# Substitutions in a minibinder against a Marinobacter Sel1 repeat family protein

The target was a Sel1 repeat family protein from Marinobacter.

Target sequence: MPRQYARRRVVMAVTFLMLLSPAVNGDESEQQMGVAREMVKVLEAYAVYKMGQYDLAFERYQALAKSGSHQGMYNLANMYANGVGVEQDNAKAFEWYLKGAEAGDKLSMSAVAEAYAQGLGTEADPNRADFWQAKATAESDHSR

Starting binder sequence: MSLEELFEQLRELPEEINEMLGQPFDKDDIPIEEIQKKIEELKELQEEIEEAQEEEEEEEEEE

The two are predicted to dock like this:
Amino acid sequence: MPRQYARRRVVMAVTFLMLLSPAVNGDESEQQMGVAREMVKVLEAYAVYKMGQYDLAFERYQALAKSGSHQGMYNLANMYANGVGVEQDNAKAFEWYLKGAEAGDKLSMSAVAEAYAQGLGTEADPNRADFWQAKATAESDHSR
Amino acid sequence: MSLEELFEQLRELPEEINEMLGQPFDKDDIPIEEIQKKIEELKELQEEIEEAQEEEEEEEEEE
């Protein structure tokens, strides 16, 4: 039986960096509304997942991931890693975790570190594992 | 409520949602109804913002 990612569940740890604007005009308003619409889609996918409708959750997270959502990438990868709503696939999980990690998602960085440490969907590489683990923990930013 | 105030509420929602969900991992016992409530709050706020934007544009045209 192939090695599995440790206890990965679909999560909604959302780190949206809202644009800071003292007064909004039309262009900034539309950007903020776009972020809010993405948040709705992320929460809807999460609600569907919590209801156990895994095929639908997979479709929604896939659409989010393809549109550039970090939460979509991370959770799509979790679904591949666990075989929830889709056939289990460590290589595809790794691909989506890596995309999220390169986009700055800390949860994805931890998953990539695990993947390199144990050869999950990629060739094992302890130096890469250490690199990504350090990035995942180096900037545990508190929202200011 | 003014448009600026509505957008301020929109900027505050991510922190509230993160707190509800318990970063970085999901809280096991979050009721689905709380998630749905936040979805409805976001949708309602977006609708209010759209309505306020349309009202400001109409008032500018009625000069």

All structures and binding outcomes here are predictions from modelled interfaces, not measurements.

## Asn18→Gln

Binder Asn18, in helix 1, lay against target Val14 and hydrogen-bonded to its backbone. Carrying Asn18→Gln, the binder was predicted to bind much like the starting design, which remained the current lead. The pose shifted and glutamine only grazed target Met39, suggesting that the hydrogen bond was dispensable.

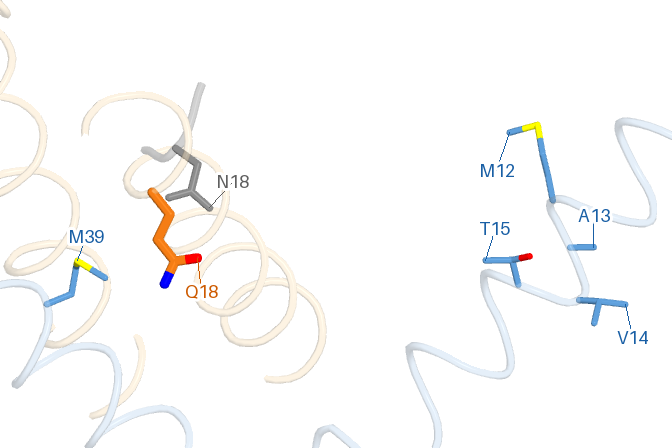
Asn18→Gln near target Val14 and Met39, with the old side chain gray, the new one orange and target residues blue. Here and below, any dashes link polar atoms that lie close in one sampled model; a bond that most other predictions lack is treated as absent in the text.

## Pro24→Leu + Gln53→Thr

Binder Pro24, in the loop, rested on target Leu107, and Gln53, in helix 2, brushed target Ser29. When both substitutions were introduced, predicted binding declined. The discarded mutant had no reliable pose, leaving the cause unclear.

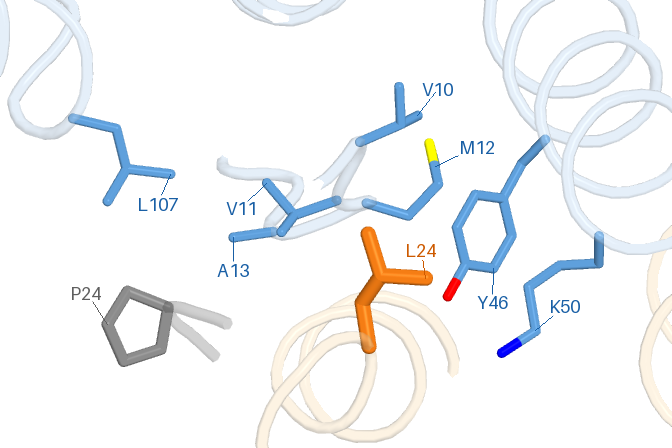
Pro24→Leu, overlaid on the earlier pose, near target Leu107.

## Leu21→Gln + Pro24→Arg

Binder Leu21, in helix 1, contacted target Met12 and Tyr46, while Pro24 contacted target Leu107. The mutant's predicted grip was no tighter or looser, and the current lead stood. In a shifted pose, Gln21 hydrogen-bonded to target Asn75 and Arg24 paired with target Glu114. Losses elsewhere, including binder Asp28's salt bridge to target Arg9, may have offset these gains.

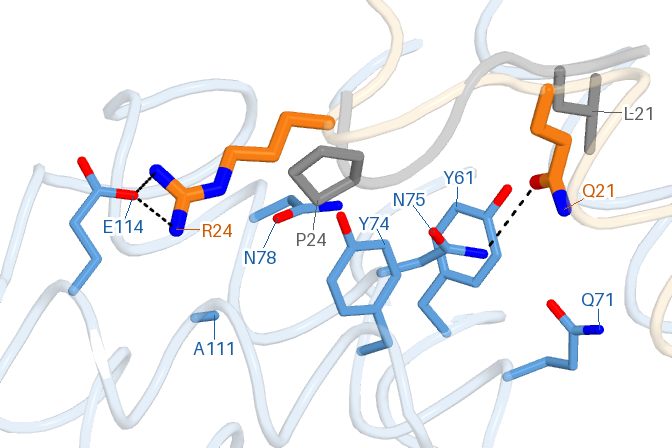
Leu21→Gln + Pro24→Arg near target Asn75 and Glu114, with the old binder overlaid on the new pose.

## Leu10→His + Phe25→Leu

Binder Leu10, in helix 1, packed against target Gln32 and Ala36, and loop residue Phe25 skimmed target Tyr74. Modelling suggested that this mutant bound less tightly, and it was dropped. Its pose was uncertain; polar histidine may have suited the small, nonpolar Ala36 poorly, but neither substitution was tested alone.

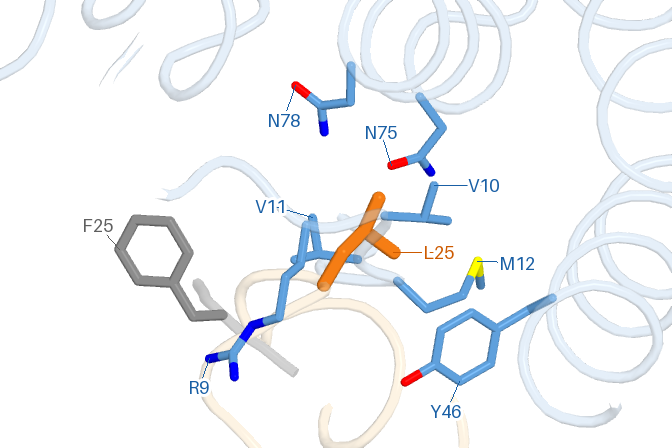
Phe25→Leu, overlaid on the earlier pose, near target Val11 and Tyr46.

## Gln46→Ile

Binder Gln46, in helix 2, lay against target Met33 and Ala36. For this mutant, the modelled interface bound better, making it the current lead. Isoleucine kept both contacts and added target Arg37. A branched hydrocarbon probably matched this largely nonpolar patch better than an amide, which is costly to strip of water.

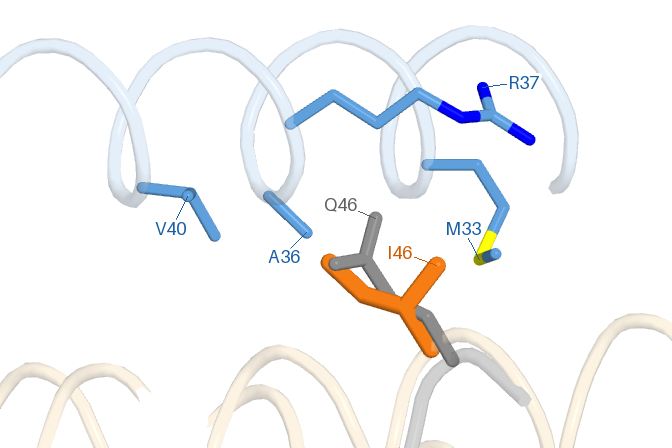
Gln46→Ile among target Met33, Ala36 and Arg37.

## Leu42→Glu + Ile46→Glu + Ile49→Ala

In binder helix 2, Leu42 covered target Met39 and Val40, Ile46 covered target Met33, Ala36 and Arg37, and Ile49 touched target Met33. With these substitutions, predicted affinity fell sharply, and the mutant was rejected. No dependable pose emerged. Two charges and a truncation plausibly disrupted the helix's hydrophobic face.

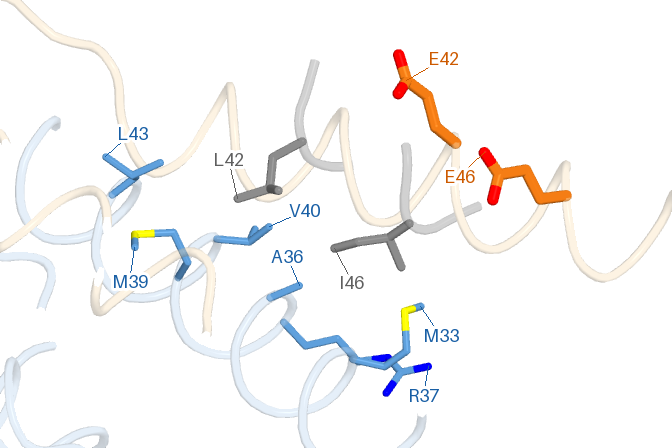
Leu42→Glu + Ile46→Glu, overlaid on the earlier pose, near target Met33, Ala36 and Val40.

## Phe25→Pro + Ile32→Val

Binder Phe25 now rested on target Val11, and Ile32, in helix 2, on target Lys50 and Met51. Carrying both substitutions, the mutant was predicted to bind more strongly and became the current lead. Val32 also reached target Ala47, Pro25 grazed target Arg9, and binder Ile30 gained a backbone hydrogen bond to target Lys50. A stiffer loop, a closer fit of the smaller valine, or both may have helped.

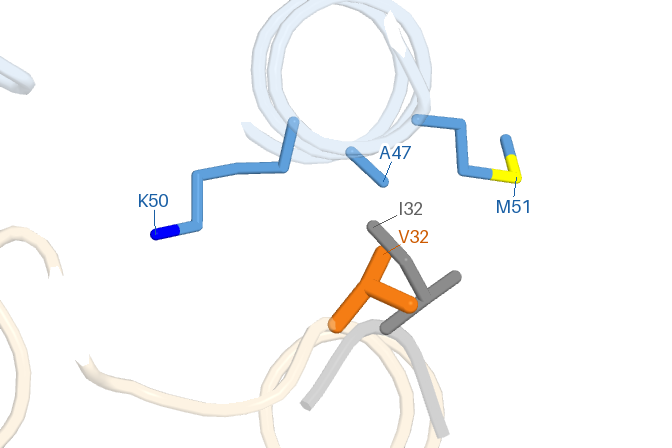
Ile32→Val beside target Ala47, Lys50 and Met51.

## Ile39→Val + Ile49→Lys

In binder helix 2, Ile39 contacted target Leu43 and Glu44, and Ile49 contacted target Met33. When the pair was introduced, computed binding declined steeply, so the current lead was retained. The mutant could not be placed reliably. Thinner packing at Leu43 and a charge beside Met33 were both possible causes.

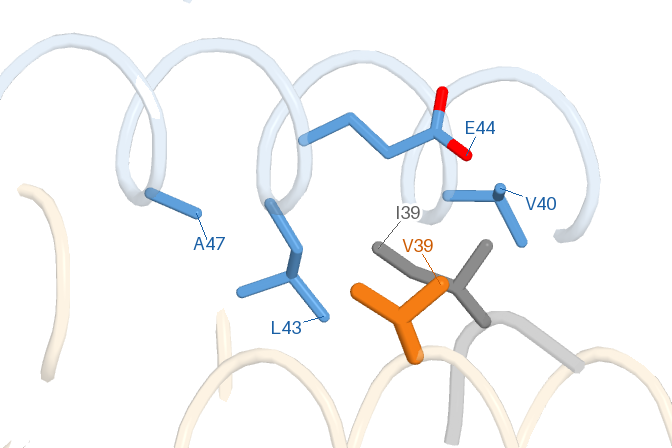
Ile39→Val near target Leu43 and Glu44.

## Phe7→Met + Ile35→Val + Lys38→Tyr

Binder Phe7, in helix 1, touched target Ser29, Gln32 and Met33. In helix 2, Ile35 touched target Tyr46 and Lys50, while Lys38 had no stable partner. The mutant's predicted grip was looser, and it was set aside. In a shifted pose, Met7 lost target Met33, Val35 exchanged target Lys50 for Leu43 and Ala47, and Tyr38 remained unengaged. Binder Ile30 also lost its hydrogen bond, but no single cause could be identified.

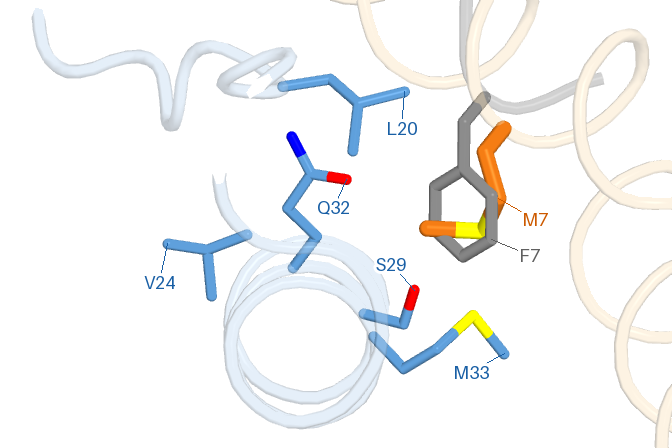
Phe7→Met near target Ser29, Gln32 and Met33.

## Phe7→Met + Asp28→Ser + Glu63→Gln

Binder Phe7 again started against target Ser29, Gln32 and Met33. Loop residue Asp28 made a backbone hydrogen bond to target Lys50, and terminal Glu63 had no lasting contact. Modelling suggested tighter binding, and this mutant became the current lead. The pose shifted: Ser28 kept the bond and, with binder Pro25, settled against target Tyr46, to which binder Gln23 gained a backbone hydrogen bond. Since Met7 also appeared in the preceding mutant, the reseated loop seemed the likelier explanation.

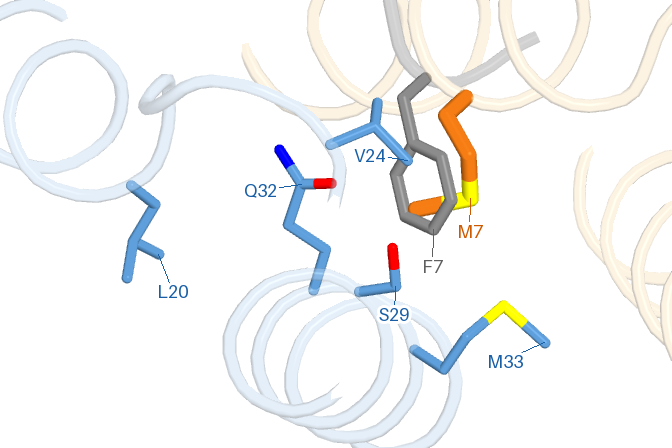
Phe7→Met beside target Ser29, Gln32 and Met33.

## Arg11→Gly + Ile17→Tyr + Glu19→Pro

In binder helix 1, Arg11 touched target Gln32, Ile17 packed against target Met39 and Leu43, and Glu19 had no steady partner. For this mutant, the modelled interface bound far worse, and the substitutions were abandoned. The pose moved, Gly11 lost contact, Tyr17 kept only target Leu43, and Pro19 met target Tyr46. Glycine and proline both destabilize helices and may have unsettled this one.

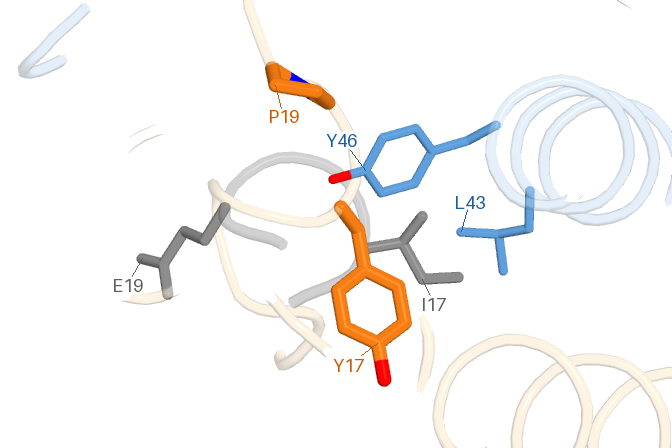
Ile17→Tyr + Glu19→Pro near target Leu43 and Tyr46, with the old binder overlaid on the new pose.

## Ile17→Val + Pro24→Gly + Asp29→Tyr

Binder Ile17 contacted target Met39 and Leu43; in the loop, Pro24 lay on target Tyr74 and Asp29 grazed target Lys50. After these substitutions, predicted affinity held, as did the current lead. Val17 kept both partners, and Tyr29 had none. Gly24 made a backbone hydrogen bond to target Tyr46 while binder Gln23 and Ile30 lost theirs, so gains and losses may have cancelled.

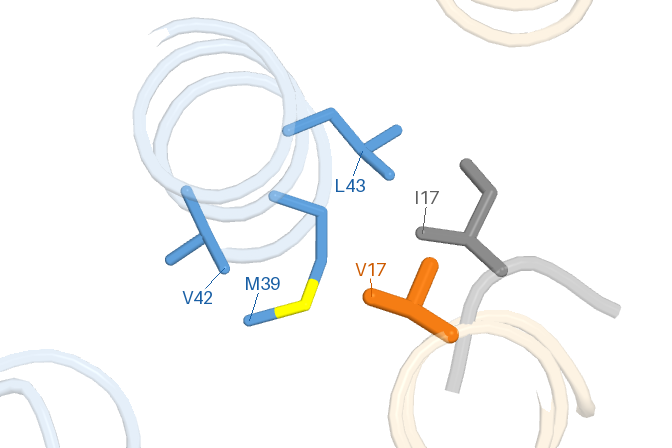
Ile17→Val against target Met39 and Leu43.

## Pro14→Leu + Gly22→Ala

Neither binder Pro14, in helix 1, nor Gly22, in the loop, had a steady target contact. Carrying both substitutions, the mutant was predicted to be a stronger binder and became the current lead. Leu14 packed against target Ala36 and Met39, whereas Ala22 only brushed target Leu107. Leucine probably added hydrophobic coverage and regularized the helix, although its effect was not isolated.

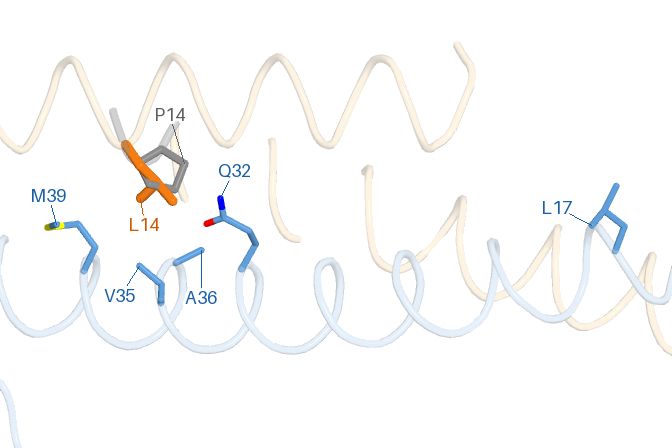
Pro14→Leu near target Ala36 and Met39.

## Gln23→Met + Ile49→Phe + Glu50→Leu

Binder Gln23 hydrogen-bonded through its backbone to target Tyr46. In helix 2, Ile49 and Glu50 touched target Met33, and Glu50 formed a salt bridge with target Arg37. When all three were replaced, predicted binding held steady, and the mutant was not adopted. Met23 preserved the backbone bond, and Leu50 still touched target Met33. Phe49 additionally reached target Ser29, perhaps compensating for the lost salt bridge.

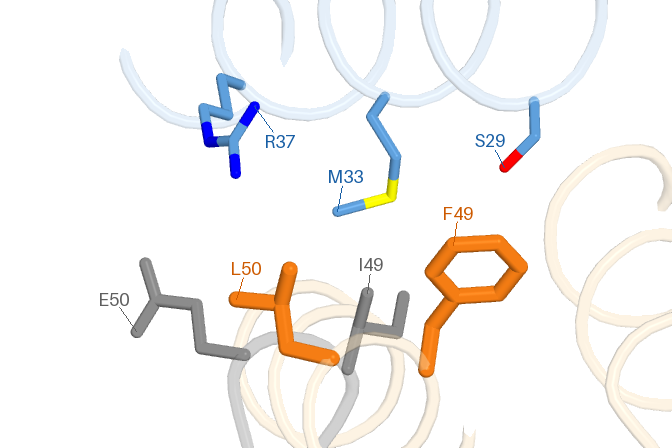
Ile49→Phe + Glu50→Leu near target Ser29, Met33 and Arg37.

## Ile17→Val + Met20→Gln

In binder helix 1, Ile17 packed against target Met39 and Leu43, while Met20 skimmed target Leu43 and Tyr46. The mutant's computed grip was about the same, leaving the current lead in place. Valine again kept both contacts, and Gln20 still grazed target Tyr46, suggesting that little important packing was lost.

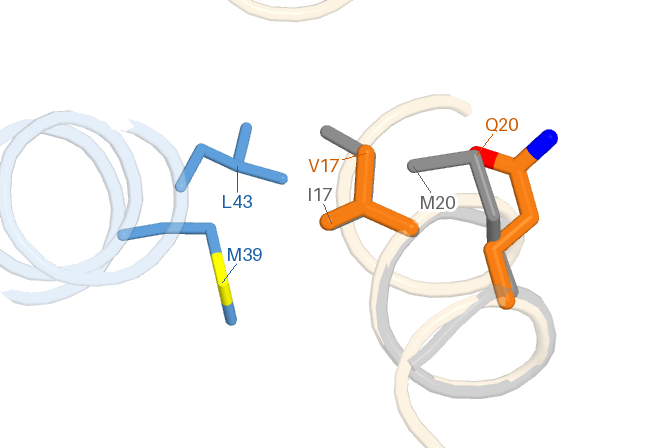
Ile17→Val + Met20→Gln near target Met39 and Leu43.

## Leu10→Phe + Val32→Leu + Gln63→Glu

Binder Leu10 contacted target Gln32 and Ala36, Val32 contacted target Lys50 and Met51, and Gln63 had no stable partner. Modelling suggested that this mutant bound far less tightly, and it was discarded. No trustworthy pose was obtained. Larger side chains at binder positions 10 and 32 may have crowded the interface.

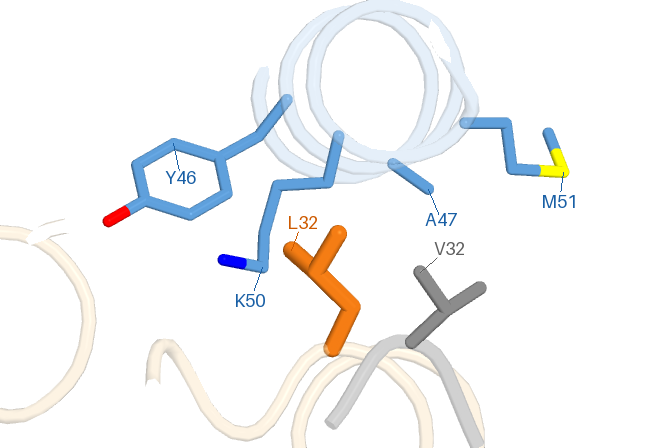
Val32→Leu, overlaid on the earlier pose, near target Lys50 and Met51.

## Ile35→Val + Gln63→Asn

Binder Ile35 touched target Leu43, Tyr46, Ala47 and Lys50, while Gln63 remained unengaged. For this mutant, the modelled interface bound no differently, and the current lead was kept. Val35 lost only target Lys50, and Asn63 found no partner. Valine therefore appeared tolerable here and may not have caused the earlier decline of Phe7→Met + Ile35→Val + Lys38→Tyr.

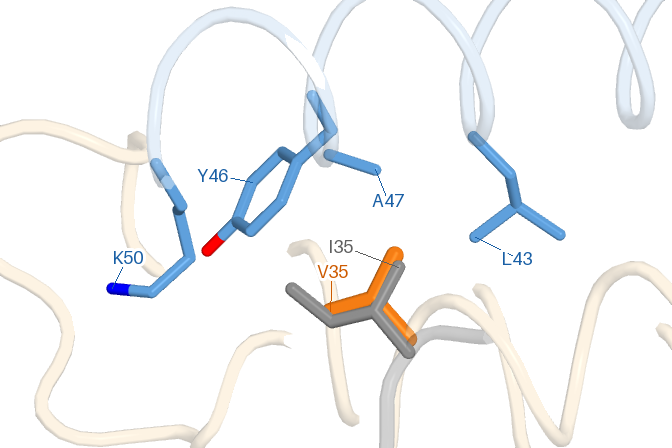
Ile35→Val near target Leu43, Tyr46, Ala47 and Lys50.

## The resulting design and the target's preferences

The best design carried Phe7→Met + Pro14→Leu + Gly22→Ala + Phe25→Pro + Asp28→Ser + Ile32→Val + Gln46→Ile + Glu63→Gln. It had a confidently modelled interface and was predicted to bind far better than the starting design.

Final binder sequence: MSLEELMEQLRELLEEINEMLAQPPDKSDIPVEEIQKKIEELKELIEEIEEAQEEEEEEEEEQ

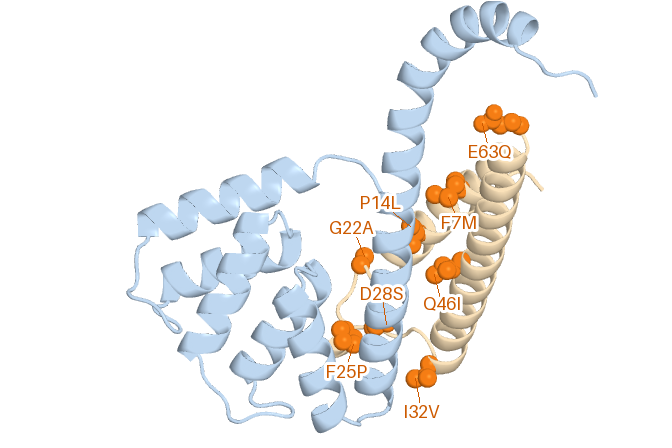
The final complex, with the target pale blue, the binder pale orange and substituted side chains as orange spheres.

The predictions favored aliphatic side chains along the target's helical stretch from Met33 to Met51. Binder Leu10, Leu14, Ile17 and Leu21 covered it from helix 1, and Val32, Ile35, Ile39, Leu42, Ile46 and Ile49 from helix 2. Isoleucine at position 46 was the only isolated gain. Valine appeared acceptable at 17 and 35, as did phenylalanine at 49.

The favored loop placed binder Pro25 and Ser28 against target Tyr46, with backbone hydrogen bonds to target Tyr46 and Lys50. Binder Lys43 and Glu50 formed salt bridges with target Glu44 and Arg37, though the latter seemed replaceable.

Although tested only in combinations, the changes that the predictions disfavored included charges at binder positions 42, 46 and 49, bulkier residues at 10, 17 and 32, and new glycine or proline within helix 1.